# Side-chain swaps in a minibinder against an OmpR/PhoB-type domain

An arginine on a target helix stood out at this site, meeting both backbone and side chains of a 68-residue minibinder. The target was an OmpR/PhoB-type domain-containing protein from Dysgonomonadaceae.

Target sequence: MLFAYLLTKKYGIRRNTIVRHRNGTWNIGYTFFNPVSGKLRCEEKTVSLPAQQLKIFQWLLEDENHRIEKIVLQETFWAGSFTGYNSMTGSINRLRNYLNEVGCDFTVSTEKGSDWYELVVKEK

Starting binder: MELFTKEEAIKKAKELAKQLGAEDDDLNIGEEDDQLIFNINKPEPIDIFINKVDGLYVVVVAGEGDQQ

A model of the two together, with the target as the first chain:
Amino acid sequence: MLFAYLLTKKYGIRRNTIVRHRNGTWNIGYTFFNPVSGKLRCEEKTVSLPAQQLKIFQWLLEDENHRIEKIVLQETFWAGSFTGYNSMTGSINRLRNYLNEVGCDFTVSTEKGSDWYELVVKEK
Amino acid sequence: MELFTKEEAIKKAKELAKQLGAEDDDLNIGEEDDQLIFNINKPEPIDIFINKVDGLYVVVVAGEGDQQ
């Protein structure tokens, strides 16, 4: 793919890489992300992240392992809330929907009983 | 708190989404653990959750972000 070849050659961008650029923007695979504007772009698609999903996505990206511990996430955004678990799962699912809408090759993964959400490349 | 089978809870959640004004294009359904999540974007962001309780399910309606 010529698009992928040019990005790989110039910037080391591949479907399964996360790259932070010097200006603070990112490539999550082939999806471009500007944390200041909250916008995701992949090819001809653009999606704007609402404030909460933007904060969560930045946290996932900035973490060394691209992970957030669920209890820490709940305490950060929904401390003391009786419905904090539902608020967390709802917000994460909205983030997944935005990533899917823009055609990002990454998603936010977890497994039953896991303590973590993790940003992972989707299987083809 | 009313308990449903999974199929009854899904039917109830779809009925509630429709009552809240959601159309098929405004509704996204996700799953995490034994929970189903209905994200509604219009007319305003509202979530409907189907949570598993002792082998049956409850339907919970919540608005965007519940912060203290």
């Amino acid at each position: 793919m010529l698009f992928a070849y040019l990005l790989t050659k110039k910037y080391g961008i591949r479907r399964n890489t996360i790259v932070r650029h010097r200006n603070g923007t990112w490539n999550i695979g082939y999806t471009f992300f500007n944390p200041v504007s909250g916008k995701l772009r992949c090819e001809e698609k653009t999606v704007s992240l609402p404030a909460q999903q933007l904060k969560i996505f930045q946290w996932l990206l900035e973490d060394e392992n691209h992970r957030i511990e669920k209890i820490v996430l709940q305490e950060t955004f929904w401390a003391g809330s009786f419905t904090g678990y539902n608020s967390m799962t709802g917000s994460i699912n909205r983030l997944r929907n935005y990533l899917n809408e823009v055609g990002c090759d990454f998603t936010v993964s977890t497994e039953k009983g896991s303590d973590w959400y993790e940003l992972v490349v989707k299987e083809k | 708190m009313e308990l449903f089978t999974k199929e009854e809870a899904i039917k109830k959640a779809k009925e509630l989404a429709k009552q809240l004004g959601a159309e098929d294009d405004d509704l996204n359904i996700g799953e995490e653990d034994d929970q189903l999540i209905f994200n509604i974007n219009k007319p305003e962001p509202i979530d409907i959750f189907i949570n598993k309780v002792d082998g049956l399910y409850v339907v919970v309606v919540a608005g965007e972000g519940d912060q203290q």

Every structure and outcome here was computed, and none came from an assay.

The binder laid its strands across the target helix that carries Asn86, Thr89, Asn93, Arg94 and Asn97, while binder Glu32 reached toward target Arg96 and Tyr117. Each variant was compared with the reference, meaning the best design up to that point. All swaps were in the binder.

## p.Asp66Glu

The first swap was p.Asp66Glu, and the predicted outcome for binding was essentially no change. This loop aspartate had only grazed target Trp78, Ser81 and Thr83, and the longer glutamate found no lasting partner, so there was probably little to lose. The starting design remained the reference.

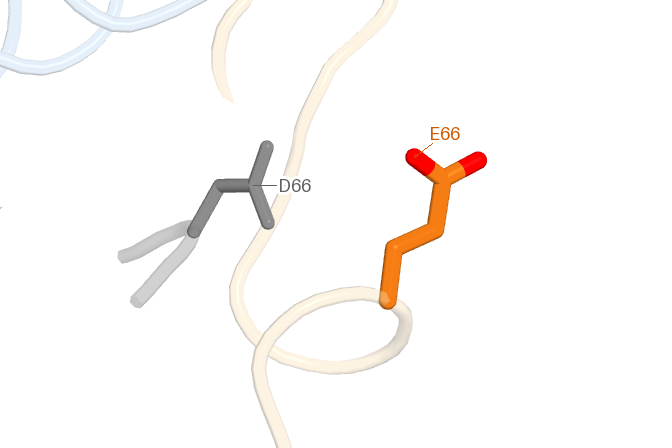
The p.Asp66Glu site with the old binder laid onto the new pose, old side chain gray and new orange; target residues, blue in close-ups, were too distant to draw. These views use one predicted model apiece and draw its polar contacts as dashes; the description keeps to bonds found in a majority of the models.

## p.Ile46Phe, p.Phe49Trp and p.Val60Glu

Introduced together, p.Ile46Phe, p.Phe49Trp and p.Val60Glu impaired predicted binding. Binder position 46 kept its backbone hydrogen bond to target Arg94. The tryptophan hydrogen-bonded to target Asn86 and Thr89 but lost the phenylalanine's packing against Gly90, and the glutamate also bonded to Asn86. Extra hydrogen bonds did not make a better design, and no single swap could be blamed. The set was dropped.

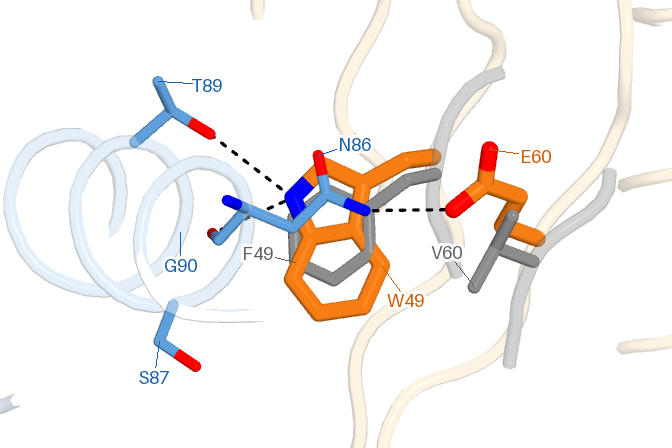
The p.Phe49Trp and p.Val60Glu swaps beside target Asn86, Ser87, Thr89 and Gly90.

## p.Asn39Tyr

Modelled binding after p.Asn39Tyr was worse than that of the reference. The asparagine had bridged target Asn93 and Asn97 with hydrogen bonds. Tyrosine kept the Asn97 bond and still lay against target Arg94, but lost Asn93, while binder Asn28 lost its packing against Asn97. A compact amide, able to both donate and accept, seemed the better fit, and it stayed.

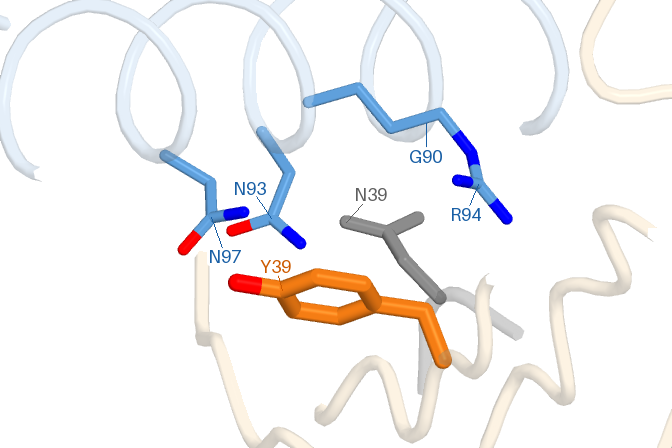
The p.Asn39Tyr swap with target Gly90, Asn93, Arg94 and Asn97.

## p.Gln68Arg

The binder's last residue received p.Gln68Arg, with no real change in expected binding. Glutamine had no stable partner, and arginine merely brushed target Gln52, as might be expected of a loose chain end. The swap was not kept.

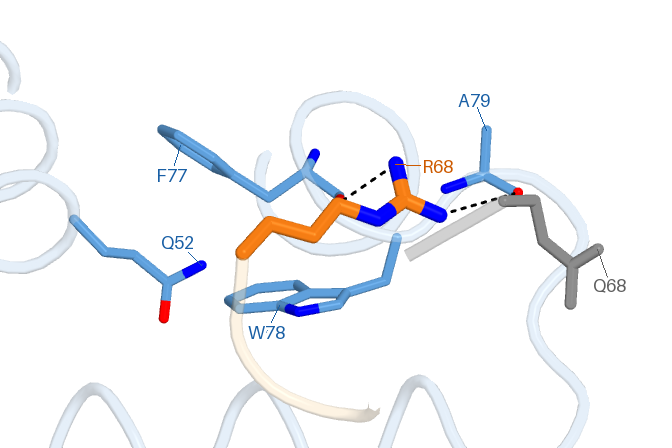
The p.Gln68Arg swap, old binder overlaid on the new pose, with target Gln52, Phe77, Trp78 and Ala79.

## p.Phe49Val, p.Lys52Glu and p.Gly65Lys

In combination, p.Phe49Val, p.Lys52Glu and p.Gly65Lys weakened computed binding. Valine still met target Asn86 but fell short of Gly90, which binder Asn39 and Asp47 now contacted. Binder position 52 stayed off the interface, and the new Lys65 rested against target Phe77 and Trp78. Glycine leaves a flat patch on a helix that a ring can cover, so losing the phenylalanine was a plausible but unisolated cause. The reference stood.

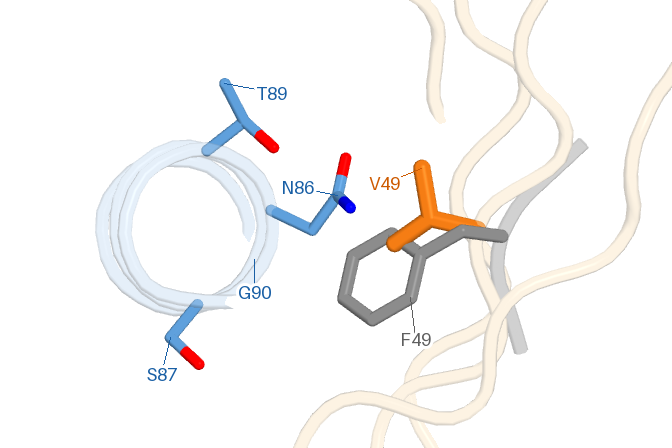
The p.Phe49Val swap facing target Asn86, Ser87, Thr89 and Gly90.

## p.Ile40Val, p.Ile46Val and p.Val60Ile

The next variant carried p.Ile40Val, p.Ile46Val and p.Val60Ile, and the predicted result was an improvement. Binder positions 40 and 46 still held target Arg94 through their backbones, and position 60 still skimmed target Asn86. The contacts did not explain the gain, and no swap could be credited alone. All three entered the new reference.

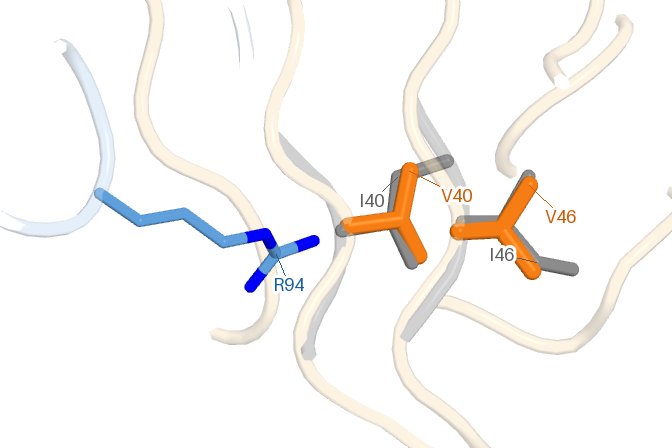
The p.Ile40Val and p.Ile46Val swaps around target Arg94.

## p.Asn28Asp

Placed in this reference, p.Asn28Asp had no appreciable effect on predicted binding. Aspartate is nearly the same shape as asparagine and leaned on target Asn97 as the amide had. The charge appeared tolerated, but the reference was unchanged.

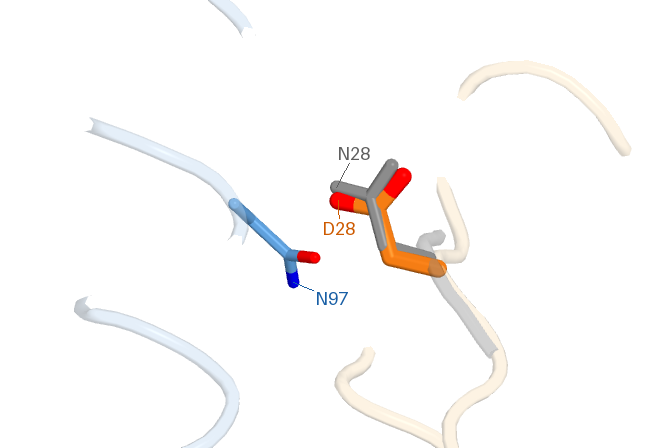
The p.Asn28Asp swap next to target Asn97.

## p.Asn51His

After p.Asn51His, computed binding fell below that of the reference. Both side chains hydrogen-bonded to target Asn86, so the contacts gave no clear reason. The bulkier ring may have fitted less comfortably. Asparagine was retained.

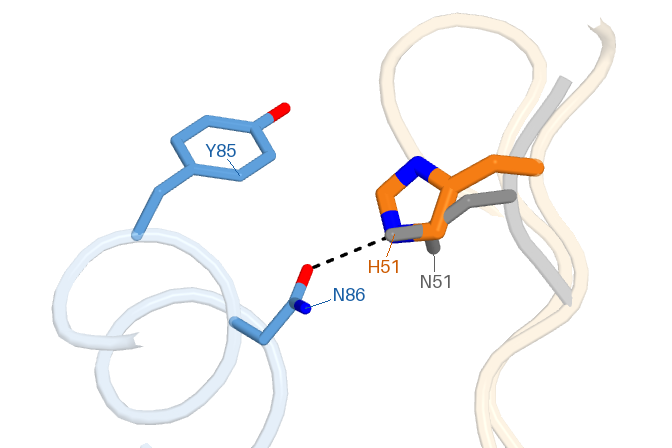
The p.Asn51His swap with target Tyr85 and Asn86.

## p.Val40Glu

With p.Val40Glu, the outcome was a steep decline in predicted binding. Valine had bonded to target Arg94 through its backbone, and the variant could not be placed reliably on the target. An acid near an arginine may sound attractive, but isoleucine and valine, both accepted here, are hydrophobic strand formers. Glutamate may have unsettled the strand presenting that backbone. It was discarded.

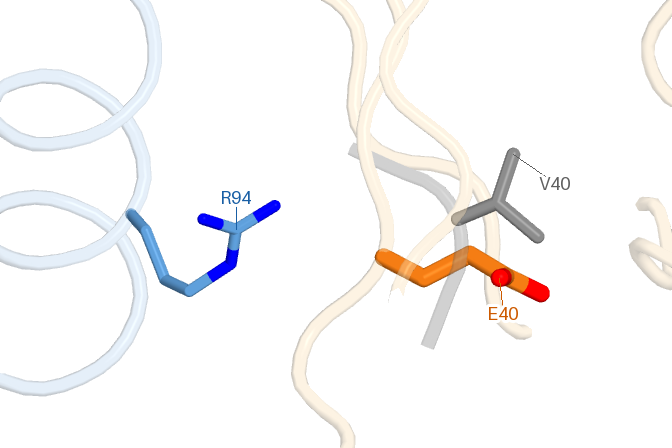
The p.Val40Glu swap and target Arg94.

## p.Ile37Gln, p.Asn51Gln and p.Asp66His

Made together, p.Ile37Gln, p.Asn51Gln and p.Asp66His severely impaired modelled binding and left no trustworthy pose. In the reference, the isoleucine had packed against target Thr89 and Asn93, the asparagine had bonded to Asn86, and the aspartate had grazed Phe82 and Thr83. The strand swaps were the likelier culprits, given their firmer contacts, but the effects could not be separated. None was kept.

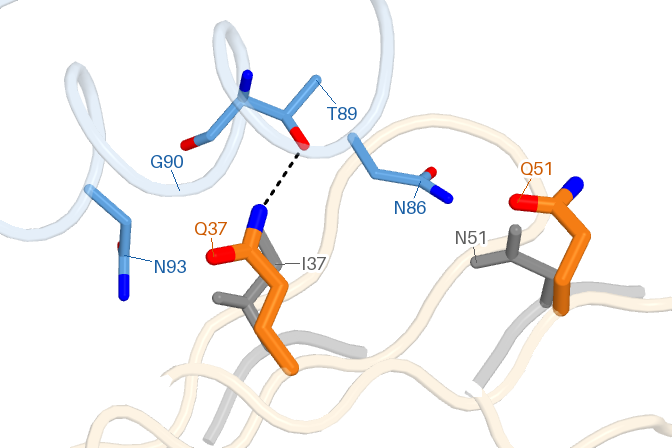
The p.Ile37Gln and p.Asn51Gln swaps with target Asn86, Thr89, Gly90 and Asn93.

## p.Glu32Ser

Expected binding after p.Glu32Ser was far worse than that of the reference. Glutamate had lain along target Thr89, Thr110 and Tyr117, forming a salt bridge with Arg96 and a hydrogen bond with Tyr117. Serine gave no dependable pose and was rejected. It removed both length and charge, so this variant alone could not say which mattered.

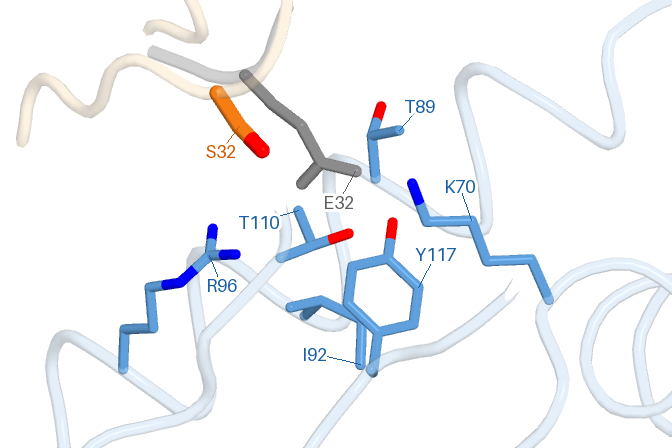
The p.Glu32Ser swap among target Lys70, Thr89, Ile92, Arg96, Thr110 and Tyr117.

## p.Pro45Glu

A binder loop took p.Pro45Glu, and predicted binding came out about the same. Proline had hardly reached target Arg94, whereas glutamate packed against it and formed a salt bridge. Binder Asp33 also gained packing against target Lys112. Perhaps an exposed ion pair added little to an arginine already well supplied with partners. Proline stayed.

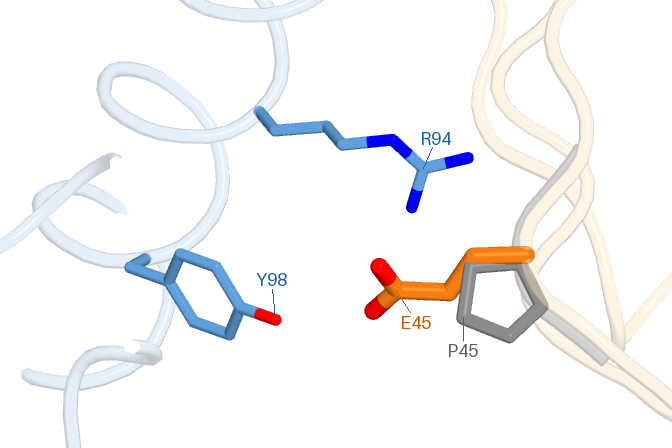
The p.Pro45Glu swap near target Arg94 and Tyr98.

## p.Gln35Ile

When introduced into the second strand, p.Gln35Ile improved predicted binding. Glutamine had hydrogen-bonded to target Asn86 and Thr89, and isoleucine gave up those bonds to sit against target Tyr85. Covering an aromatic surface with a strand-favoring hydrophobic residue was probably worth more than polar bonds that compete with water. This variant became the reference.

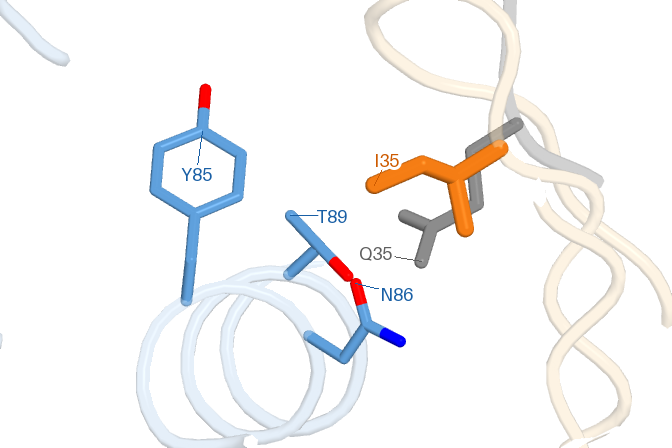
The p.Gln35Ile swap with target Tyr85, Asn86 and Thr89.

## p.Glu32Thr

Computed binding after p.Glu32Thr was far below that of the reference. Threonine still touched target Thr89 but lost Arg96, Thr110 and Tyr117. Like serine, it was short and uncharged, and it apparently could not span the site. Glutamate was retained.

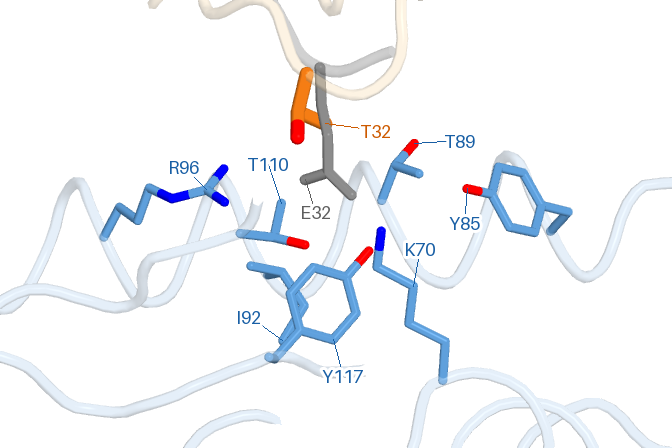
The p.Glu32Thr swap amid target residues including Thr89, Arg96, Thr110 and Tyr117.

## p.Asn39Asp, p.Asn51Ser and p.Gln67Met

The binder received p.Asn39Asp, p.Asn51Ser and p.Gln67Met, and the prediction was a large decline, with no credible pose. Binder Asn39 had bonded to target Asn93, Asn97 and the Gly90 backbone, binder Asn51 to target Asn86, and binder Gln67 had rested on target Trp78. Aspartate cannot donate a hydrogen bond to a backbone carbonyl, which may have contributed, though the other swaps could also have been responsible. All were dropped.

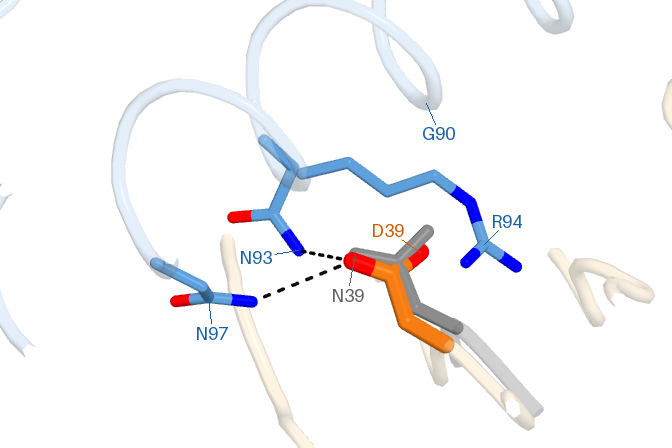
The p.Asn39Asp swap with target Gly90, Asn93, Arg94 and Asn97.

## p.Glu32Gln

On its own, p.Glu32Gln left modelled binding about where it was. Glutamine lost the salt bridge to target Arg96 but preserved the packing against Thr89, Thr110 and Tyr117 and the Tyr117 hydrogen bond. Set beside serine and threonine, this suggested that reach and a polar tip mattered more than charge. The reference kept glutamate.

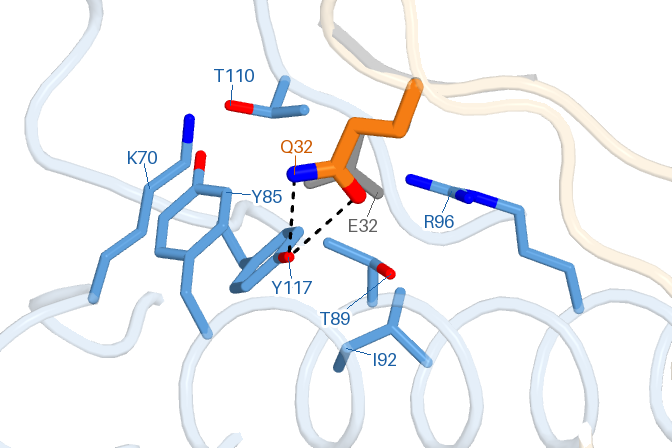
The p.Glu32Gln swap amid target residues including Thr89, Arg96, Thr110 and Tyr117.

## p.Asn28Asp alongside binder Ile35

Predicted binding after p.Asn28Asp was, this time, better than that of the reference. Aspartate eased away from target Asn97, which asparagine had packed against. Elsewhere, binder Phe49 gained contact with target Ser87, and binder Ile60 and the Gly63 backbone engaged target Thr83. The gain may therefore have reflected a small shift in seating. Only p.Gln35Ile separated this background from the earlier neutral attempt, so the effect seemed to depend on context. The swap was carried forward.

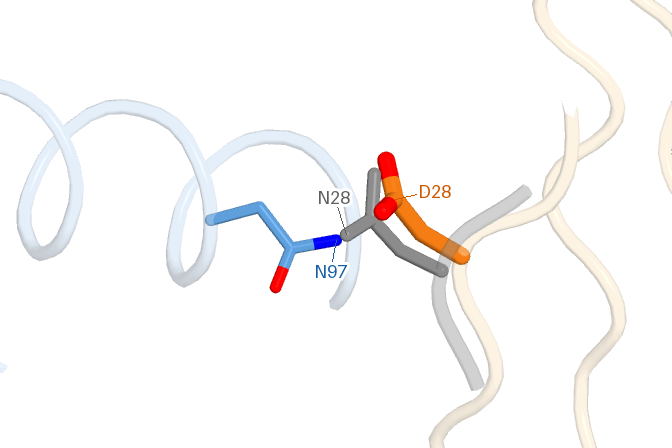
The p.Asn28Asp swap beside target Asn97.

## p.Asp28Glu, p.Ile29Val and p.Asp33Asn

The swaps p.Asp28Glu, p.Ile29Val and p.Asp33Asn were made together, and expected binding dropped sharply. The glutamate hydrogen-bonded to target Asn97, valine brushed target Asn93 as isoleucine had, and binder position 33 traded its bond to target Tyr85 for one to the Lys112 backbone. Binder Glu32 and Gln67 picked up target Lys70 and Gln52, respectively, but the recently gained contacts with target Ser87 and Thr83 vanished. The seating may have shifted back, though no swap was isolated. The set was rejected.

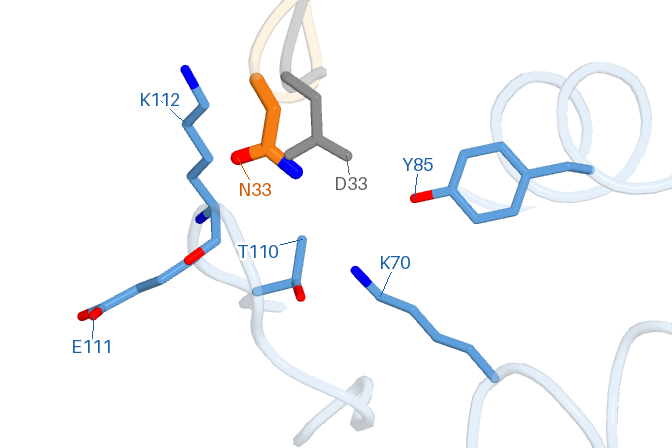
The p.Asp33Asn swap with target Lys70, Tyr85, Thr110, Glu111 and Lys112.

## The resulting design and what the predictions favored

The best design combined p.Asn28Asp, p.Gln35Ile, p.Ile40Val, p.Ile46Val and p.Val60Ile. It was predicted to bind far better than the start, with a confidently modelled interface.

Final binder: MELFTKEEAIKKAKELAKQLGAEDDDLDIGEEDDILIFNVNKPEPVDIFINKVDGLYVVIVAGEGDQQ

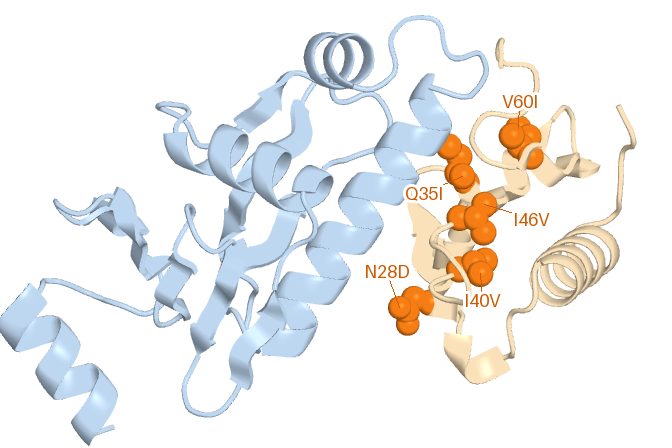
The whole final complex, target pale blue and binder pale orange, with side chains that differ from the start as orange spheres.

The predictions favored a long, polar-tipped residue at binder position 32, glutamate or glutamine, reaching target Thr110 and Tyr117. Along the target helix they favored hydrophobic cover, with binder Ile35 on target Tyr85, Ile37 on Thr89 and Asn93, and Phe49 over Asn86, Ser87 and Gly90, although positions 37 and 49 were changed only in groups. Compact asparagines suited binder positions 39 and 51, opposite the target's own asparagines.

Target Arg94 was held by the binder's Val40 and Val46 backbones and its Asn41 and Asp47 side chains. Binder Asp33 and Asp34 met target Lys112, and aspartate at binder position 28 helped once Ile35 was present.

The things to avoid in the binder were a short side chain at 32, an acid at 40 and rings at 39 or 51. Single swaps in the tail and an extra salt bridge to target Arg94 brought no predicted benefit, and added hydrogen bonds were by themselves a poor guide to a better design.